# A helical minibinder against a PIN family toxin

The starting design was a 64-residue minibinder that laid two helices against its target, the PIN family toxin component of a Bacteroidota toxin-antitoxin system.

Target sequence: MPPRVRIRIVVDTNVLISWLIGRRLREIDKLLIQERYQLCFSTRALAELAEVTRRPKMRKYFTLAQAEENIERLGRVAKVVKPEPKVLPICRDAKDDFLLALAKAAKADLLITGDEDLLVLKKHGGARIITPAAFLKELATVL

Starting binder: GDEEEEEEEEEAERILEAALPEYEDAFDAYENNPTDETFDALEKADIRFFKSFVELERFWRRNR

Here is the predicted structure of the unmutated complex.
């Protein structure tokens, strides 16, 4: 029998950090435990997550140990897209182009972001572009 | 200059810290009573909180 097809998701690293700040790590855990979803990263995205969470000003929201534990967990369960996504300049801010390129390289079904410039596109390739709140509503976590 | 950037960063931090409890309250309200109205409030608070963090992060990750 073929393996189950997972729903591939790319989460804007800034969404992940805002969930850490807002103490919504349980939502991340529910995502990681559900075998229906496959979180996708690039090495650059993981490095950016690590760099931002190490900023001294982040200590008022979470400890360095908490950040490191979550990044390690994400790295264990996520699929790292290889080779690094090739970013094309598509009439967009470079950070938005990177997220779109990663979603395309991962063949993502969902791109989760709070960036209105991305959200207005509604989709890119095979990926729907939705808010973090909309994603949580689709999960059973809104019960 | 550098002083203006530091003042803008401090203002961005204050905006984030104001948006955070609004996000937490909206999340709790939606979780306790999931309606279209509490969802709309959550989504707006979530986007506002996200944008406030992106503004602060921009000062930390500027490209030259």
């Amino acid at each position: 029998m073929p393996p189950r097809v997972r729903i591939r998701i790319v989460v804007d690293t800034n969404v992940l950090i805002s969930w850490l700040i807002g103490r919504r790590l349980r939502e991340i855990d529910k995502l990681l435990i559900q075998e229906r979803y496959q979180l996708c990263f690039s090495t650059r995205a993981l490095a950016e997550l690590a760099e931002v969470t190490r900023r001294p000003k982040m200590r008022k929201y979470f400890t360095l140990a908490q950040a490191e534990e979550n990044i390690e967990r994400l790295g264990r369960v996520a699929k790292v897209v290889k080779p690094e996504p090739k970013v094309l300049p598509i009439c967009r801010d470079a950070k938005d182009d990177f997220l779109l390129a990663l979603a395309k390289a991962a063949k993502a079904d969902l791109l989760i972001t709070g960036d209105e410039d991305l959200l207005v596109l509604k989709k890119h390739g095979g990926a729907r572009i939705i808010t973090p709140a909309a994603f949580l509503k689709e999960l059973a976590t809104v019960l | 200059g550098d002083e203006e950037e530091e003042e803008e960063e401090e203002e961005a931090e204050r905006i984030l810290e104001a948006a955070l409890p609004e996000y937490e309250d909206a999340f709790d309200a939606y979780e306790n009573n999931p309606t279209d109205e509490t969802f709309d409030a959550l989504e707006k608070a979530d986007i506002r909180f996200f944008k406030s963090f992106v503004e602060l992060e921009r000062f930390w990750r500027r490209n030259r």

The binder's first helix paired acidic side chains with target lysines and arginines, and rested Leu16 and Leu20 on target Tyr61. Its second helix set Phe49, Phe50 and Phe53 around the target's Asn14–Ile21 stretch, with Phe39 and Trp60 toward either end. All structures and effects described here come from computation, and none was checked by experiment.

## 1. Leu20→Met + Phe27→Glu

Leu20 touched target Ile21 and Tyr61, while Phe27 lay against target Arg24, Glu27 and Leu136. The mutant was a poorer predicted binder and was dropped. Met20 lost the tyrosine contact, and the new glutamate paired with target Arg24 but sat near target Glu27. Reduced packing or charge repulsion could have been responsible.

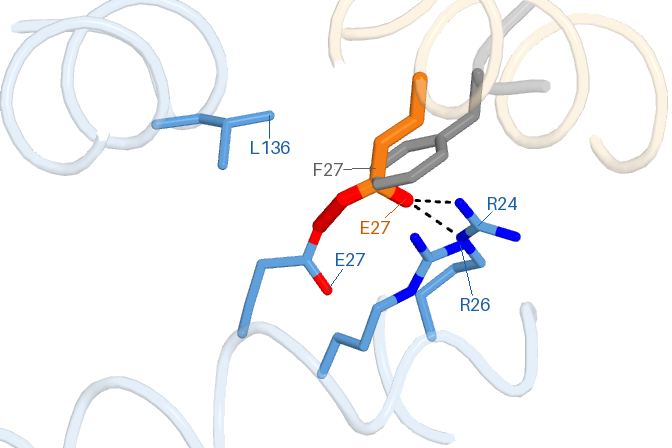
Phe27→Glu, with the old side chain gray, the new one orange, and target Arg24, Arg26, Glu27 and Leu136 blue. The close-ups each come from a single predicted structure, whose polar contacts are dashed; some don't hold up in repeat predictions, and the text doesn't count them.

## 2. Leu42→Asp + Arg61→Leu

Leu42 rested on target Ala133, and Arg61 formed a salt bridge with target Glu48. The predicted effect was strongly negative. The binder could no longer be placed reliably, so its contacts were unknown. Burying a charge and removing a salt bridge were both plausible causes.

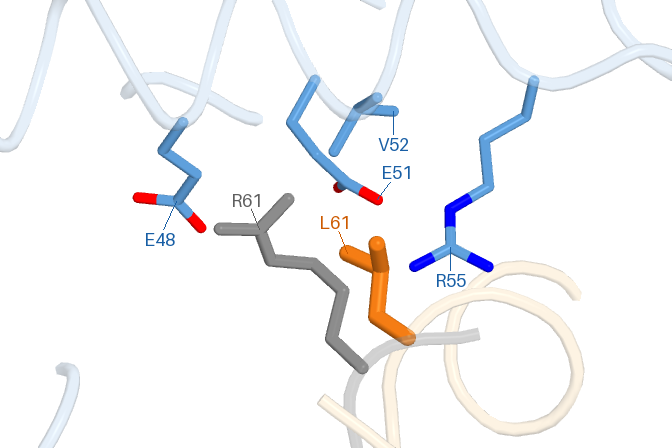
Arg61→Leu with target Glu48, Glu51, Val52 and Arg55.

## 3. Asp36→Gln + Phe39→Ile

Asp36 grazed target Lys137, whereas Phe39 covered target Ala133, Ala134 and Lys137. Together the replacements were predicted to be very harmful. Gln36 found no stable partner, Ile39 reached only the lysine, and binder Glu43 lost its hydrogen bond to target Thr131. The alanine patch may have needed a broad ring over it.

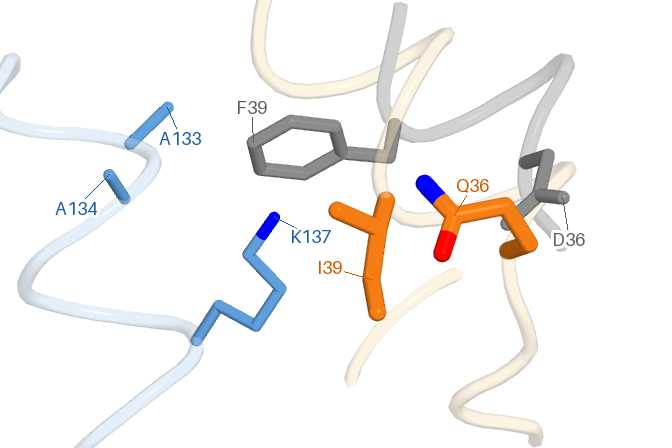
Phe39→Ile and Asp36→Gln with target Ala133, Ala134 and Lys137.

## 4. Ile47→Leu

Ile47 sat against target Glu116 and Thr131. This mutant was a better predicted binder and became the working design. Leu47 kept the threonine contact and traded target Glu116 for Gly114. Moving the side chain's branch outward probably improved its fit against the backbone that glycine leaves exposed.

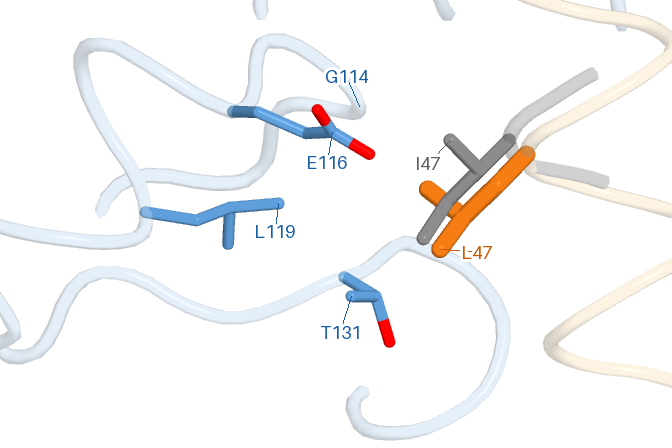
Ile47→Leu with target Gly114, Glu116, Leu119 and Thr131.

## 5. Glu31→Tyr + Phe49→Met

In the working design, Glu31 paired with target Arg26, and Phe49 touched target Ser18 and Ile21. The change was predicted to be harmless but was not kept. Tyr31 made no lasting contact and Met49 retained only the serine, suggesting that neither the salt bridge nor the ring was essential.

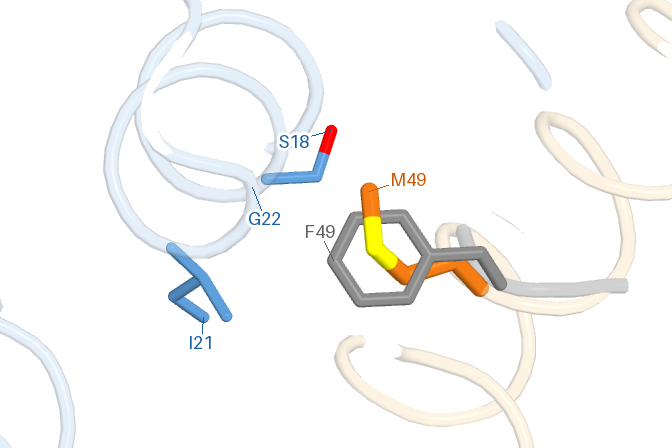
Phe49→Met with target Ser18, Ile21 and Gly22.

## 6. Phe27→Gln + Val54→Leu

Phe27 spanned target Arg24, Glu27 and Leu136, and Val54 met target Asn14. The pair had a negative predicted effect. Both new side chains only skimmed the target, and binder Asp28 lost its salt bridge to target Arg24. Losing the ring's packing may have mattered, although the replacements were not tested separately.

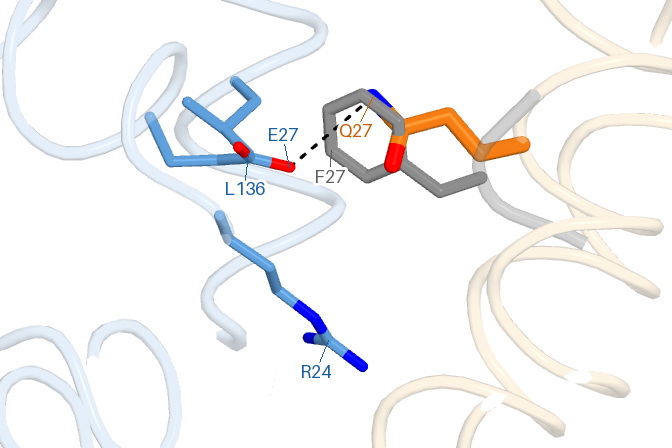
Phe27→Gln with target Arg24, Glu27 and Leu136.

## 7. Leu16→Tyr + Glu24→Asp

Leu16 leaned on target Tyr61, and Glu24 shared a backbone hydrogen bond with target Arg24. The result was a much poorer predicted binder. Asp24 formed salt bridges with target Arg23 and Arg24, while Tyr16 reached target Ile21 and binder Phe49 lost it. The bulkier ring may have disturbed neighboring packing.

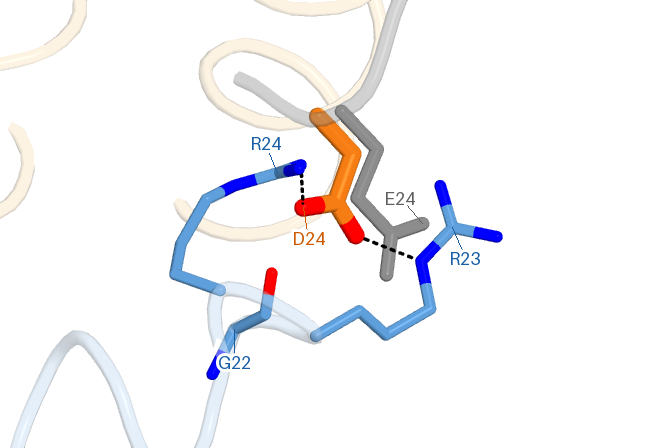
Glu24→Asp with target Gly22, Arg23 and Arg24.

## 8. Glu17→Asp + Val54→Thr

Glu17 paired with target Lys60 and hydrogen-bonded to target Tyr61, while Val54 touched target Asn14. Predicted to be helpful, the pair entered the working design. Asp17 preserved both interactions with a shorter side chain. Thr54 hardly met target Asn14, but binder Glu57 gained a hydrogen bond to it. More polar surroundings may have suited that amide, though either replacement could have supplied the gain.

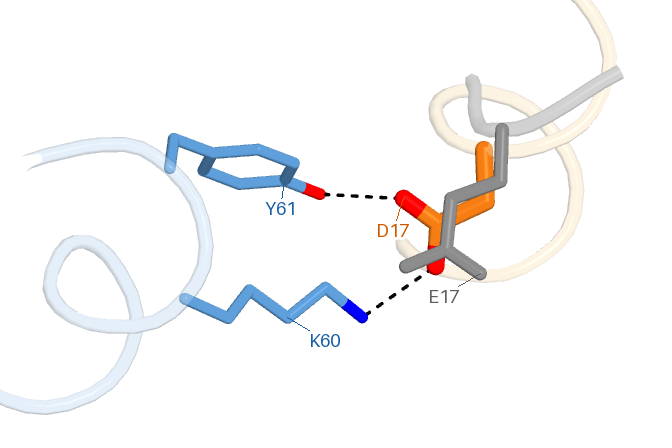
Glu17→Asp with target Lys60 and Tyr61.

## 9. Leu16→Phe

Leu16, still against target Tyr61, was now replaced alone. Phenylalanine was predicted to be very harmful. It added a contact with target Ile21, but binder Glu13, Leu47 and Trp60 lost packing on target Lys57, Thr131 and Val52, respectively. As with tyrosine, a ring here seemed to push the binder out of position.

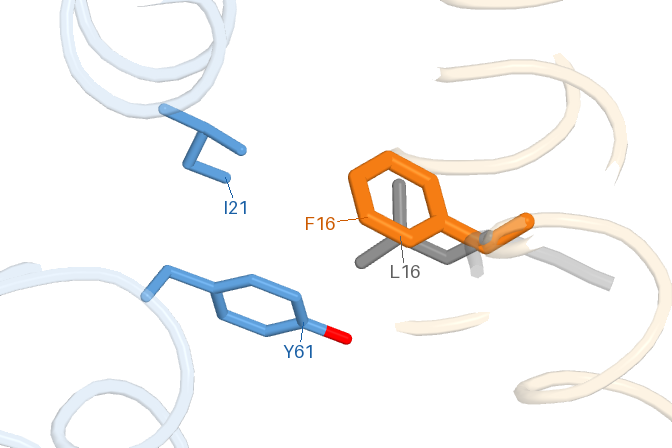
Leu16→Phe with target Ile21 and Tyr61.

## 10. Glu57→Leu + Arg58→Glu

Glu57 hydrogen-bonded to target Asn14, touched target Val52 and paired with target Lys95, while Arg58 brushed target Asp93. The predicted effect was negative. Leu57 lay against the asparagine and valine without either polar bond, and Glu58 brought a like charge near the aspartate. Both probably worsened the electrostatic match.

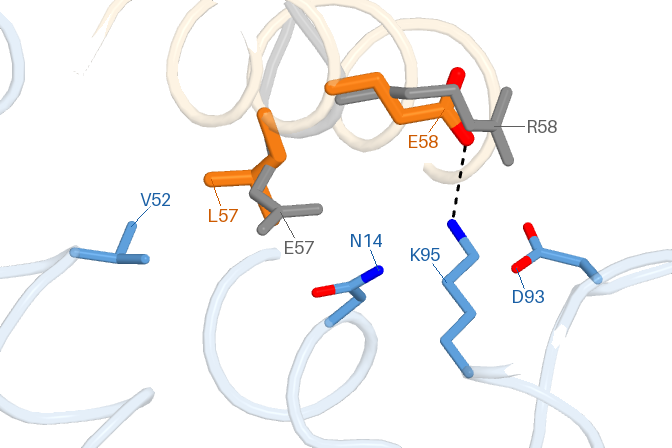
Glu57→Leu and Arg58→Glu with target Asn14, Val52, Asp93 and Lys95.

## 11. Leu42→Phe + Phe53→Leu

Leu42 contacted target Ala133, and Phe53 contacted target Asn14, Ile17, Ile21 and Met58. A better predicted binder resulted, and it became the working design. Phe42 stayed on the alanine, Leu53 exchanged target Met58 for Ser18, and binder Tyr23 gained a hydrogen bond to target Arg24. Leucine may have fitted the target helix more closely, or the new ring covered the alanine better.

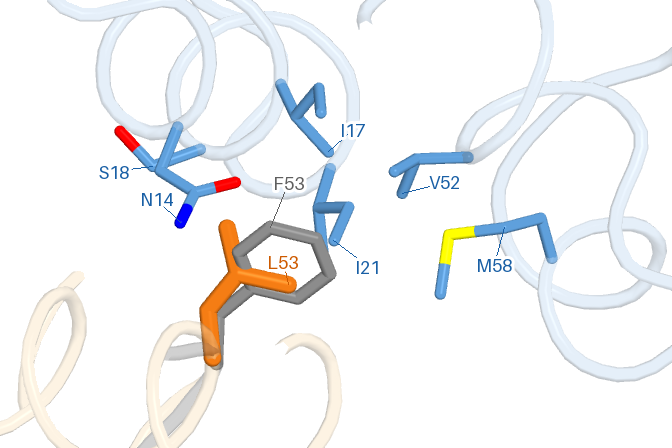
Phe53→Leu with target Asn14, Ile17, Ser18, Ile21 and Met58.

## 12. Tyr30→Phe

Tyr30 made only glancing contact with target Lys137. Removing its hydroxyl was predicted to be neutral, and tyrosine stayed. Phe30 settled against the lysine while binder Tyr23 lost its new hydrogen bond, small changes that may have canceled.

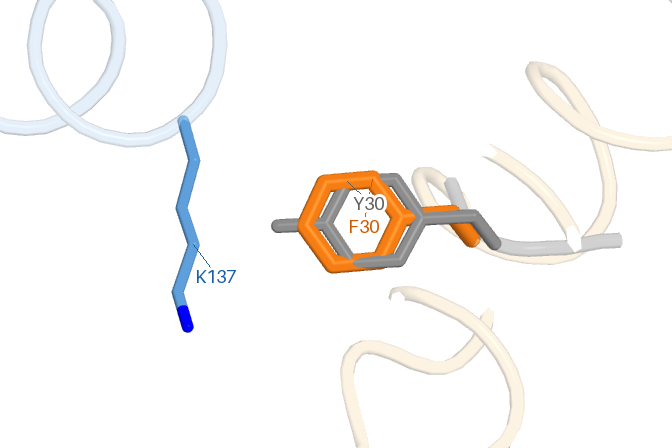
Tyr30→Phe with target Lys137.

## 13. Asp46→Ser

Asp46 accepted a hydrogen bond from the backbone of target Ala133. Serine was predicted to be harmless, though it was not adopted. It only grazed target Pro132 and Ala133, so that bond appeared dispensable.

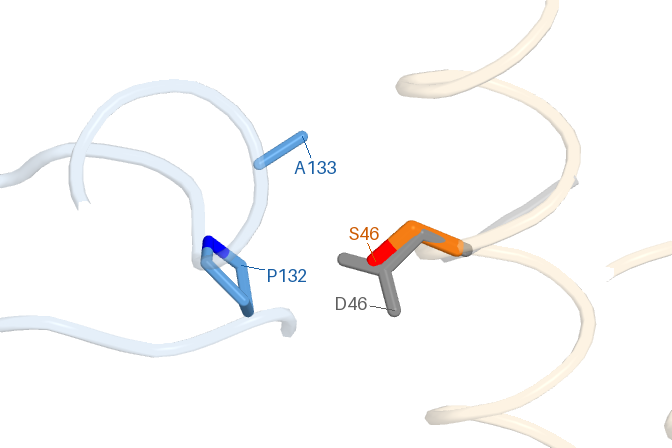
Asp46→Ser with target Pro132 and Ala133.

## 14. Asp46→Glu + Phe50→Leu

Asp46 bonded to target Ala133, and Phe50 nestled among target Asp12, Asn14, Val15, Gly114 and Asp115. This combination was predicted to be harmful. Glu46 kept the bond, but Leu50 retained only the valine and shifted toward target Ser18 and Pro132. Leucine probably underfilled the ring's site, although the glutamate may also have contributed.

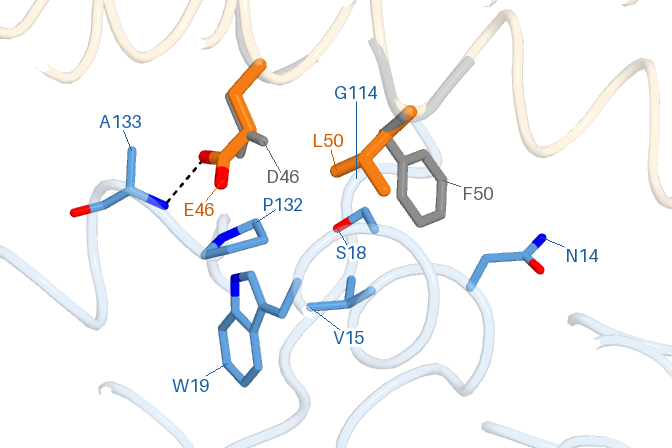
Phe50→Leu and Asp46→Glu with target Asn14, Val15, Ser18, Gly114, Pro132 and Ala133.

## 15. Leu16→Val + Phe27→Gln

Leu16 lay on target Tyr61, and Phe27 on target Arg24. The mutant was a poorer predicted binder. Val16 scarcely reached the tyrosine, while Gln27 stayed against the arginine and hydrogen-bonded to it. Valine may have been too short, or glutamine a poor substitute for the ring.

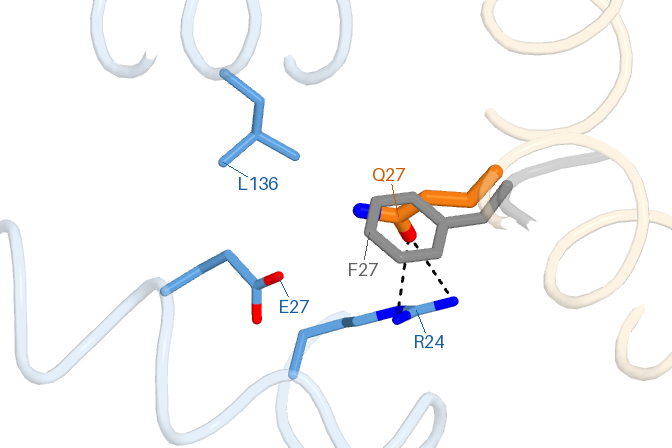
Phe27→Gln with target Arg24, Glu27 and Leu136.

## 16. Tyr30→His

Tyr30 sat just within reach of target Lys137. Histidine left predicted binding essentially unchanged and was not retained. It had no consistent target contact, supporting the view that this position was peripheral.

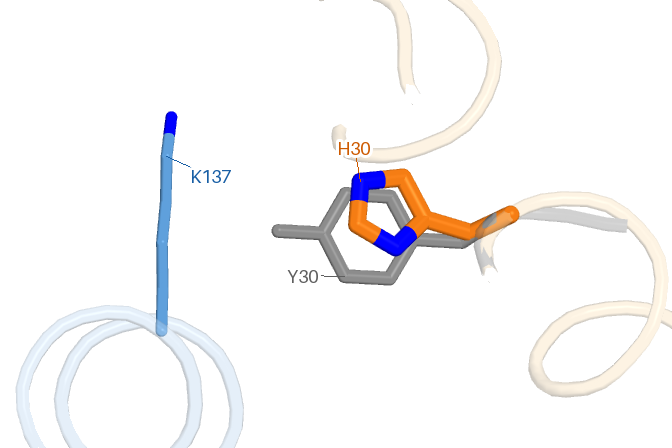
Tyr30→His with target Lys137.

## 17. Asp46→Glu

Asp46, bonded to the backbone of target Ala133, was lengthened on its own. The predicted effect was negative. Glu46 kept the bond and pressed against target Pro132 and Ala133, but binder Tyr23 and Leu47 lost contacts. Since serine was tolerated, the extra length probably crowded this site.

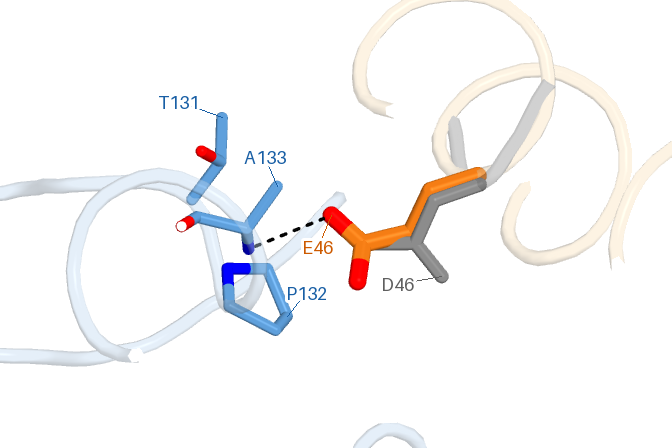
Asp46→Glu with target Thr131, Pro132 and Ala133.

## 18. Tyr23→Leu + Leu53→Val

Tyr23 touched target Gly22 and hydrogen-bonded to target Arg24, while Leu53 met target Asn14, Ile17, Ser18 and Ile21. Shrinking both was predicted to be harmful. Leu23 merely brushed the arginine, and Val53 reached only target Ile17 and Ser18. Both side chains probably left gaps.

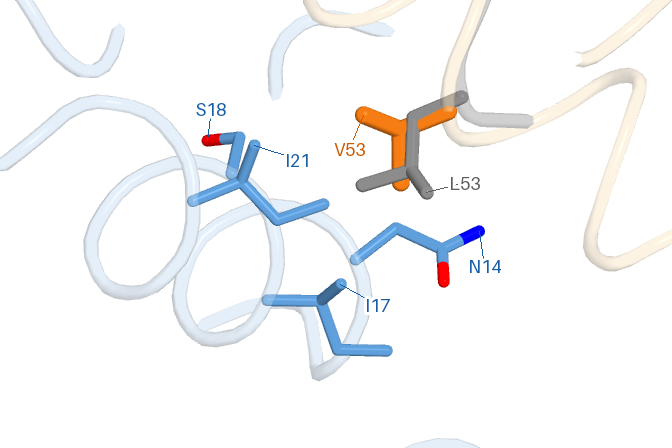
Leu53→Val with target Asn14, Ile17, Ser18 and Ile21.

## 19. Leu47→Met

Leu47 rested on target Gly114 and Thr131. The replacement was predicted to be neutral, so leucine remained. Met47 kept both contacts and added target Leu119, suggesting that either hydrophobic side chain could fill this site.

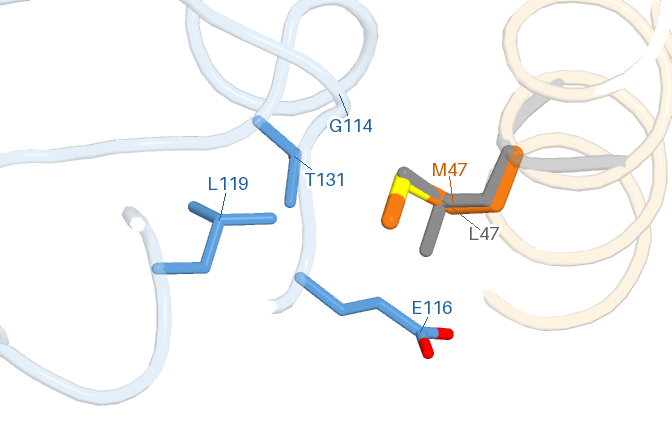
Leu47→Met with target Gly114, Glu116, Leu119 and Thr131.

## The final design

The best design was mutant 11, a far better predicted binder than the start, with a confidently modelled interface. It carried Glu17→Asp + Leu42→Phe + Ile47→Leu + Phe53→Leu + Val54→Thr.

Final binder: GDEEEEEEEEEAERILDAALPEYEDAFDAYENNPTDETFDAFEKADLRFFKSLTELERFWRRNR

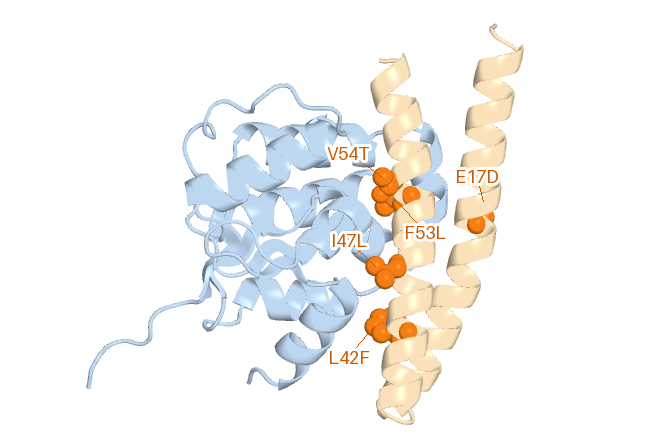
The final complex, with the target pale blue, the binder pale orange, and side chains differing from the start as orange spheres.

## What the target wanted

The predictions favored a closely fitted hydrophobic face on the binder's second helix: Phe39 and Phe42 over target Ala133, leucine or methionine at 47 against target Gly114, Phe50 beside target Val15, and Leu53 along target Asn14–Ile21. On the first helix they favored Leu16 against target Tyr61, with rings at 23 and 27 beside target Arg24. Around this core, the preferred polar residues were Asp17 facing target Lys60, Thr54 and Glu57 near target Asn14, and Arg58 facing target Asp93. Of these preferences, only those at binder positions 16 and 47 were isolated by single replacements.

The clearest things to avoid in the binder were an aromatic ring at 16 and glutamate at 46, each of which gained local contacts yet weakened predicted binding. Paired replacements also argued against trimming the rings at 23, 27, 39 and 50, putting a charge at 42, or placing acids beside the target's own.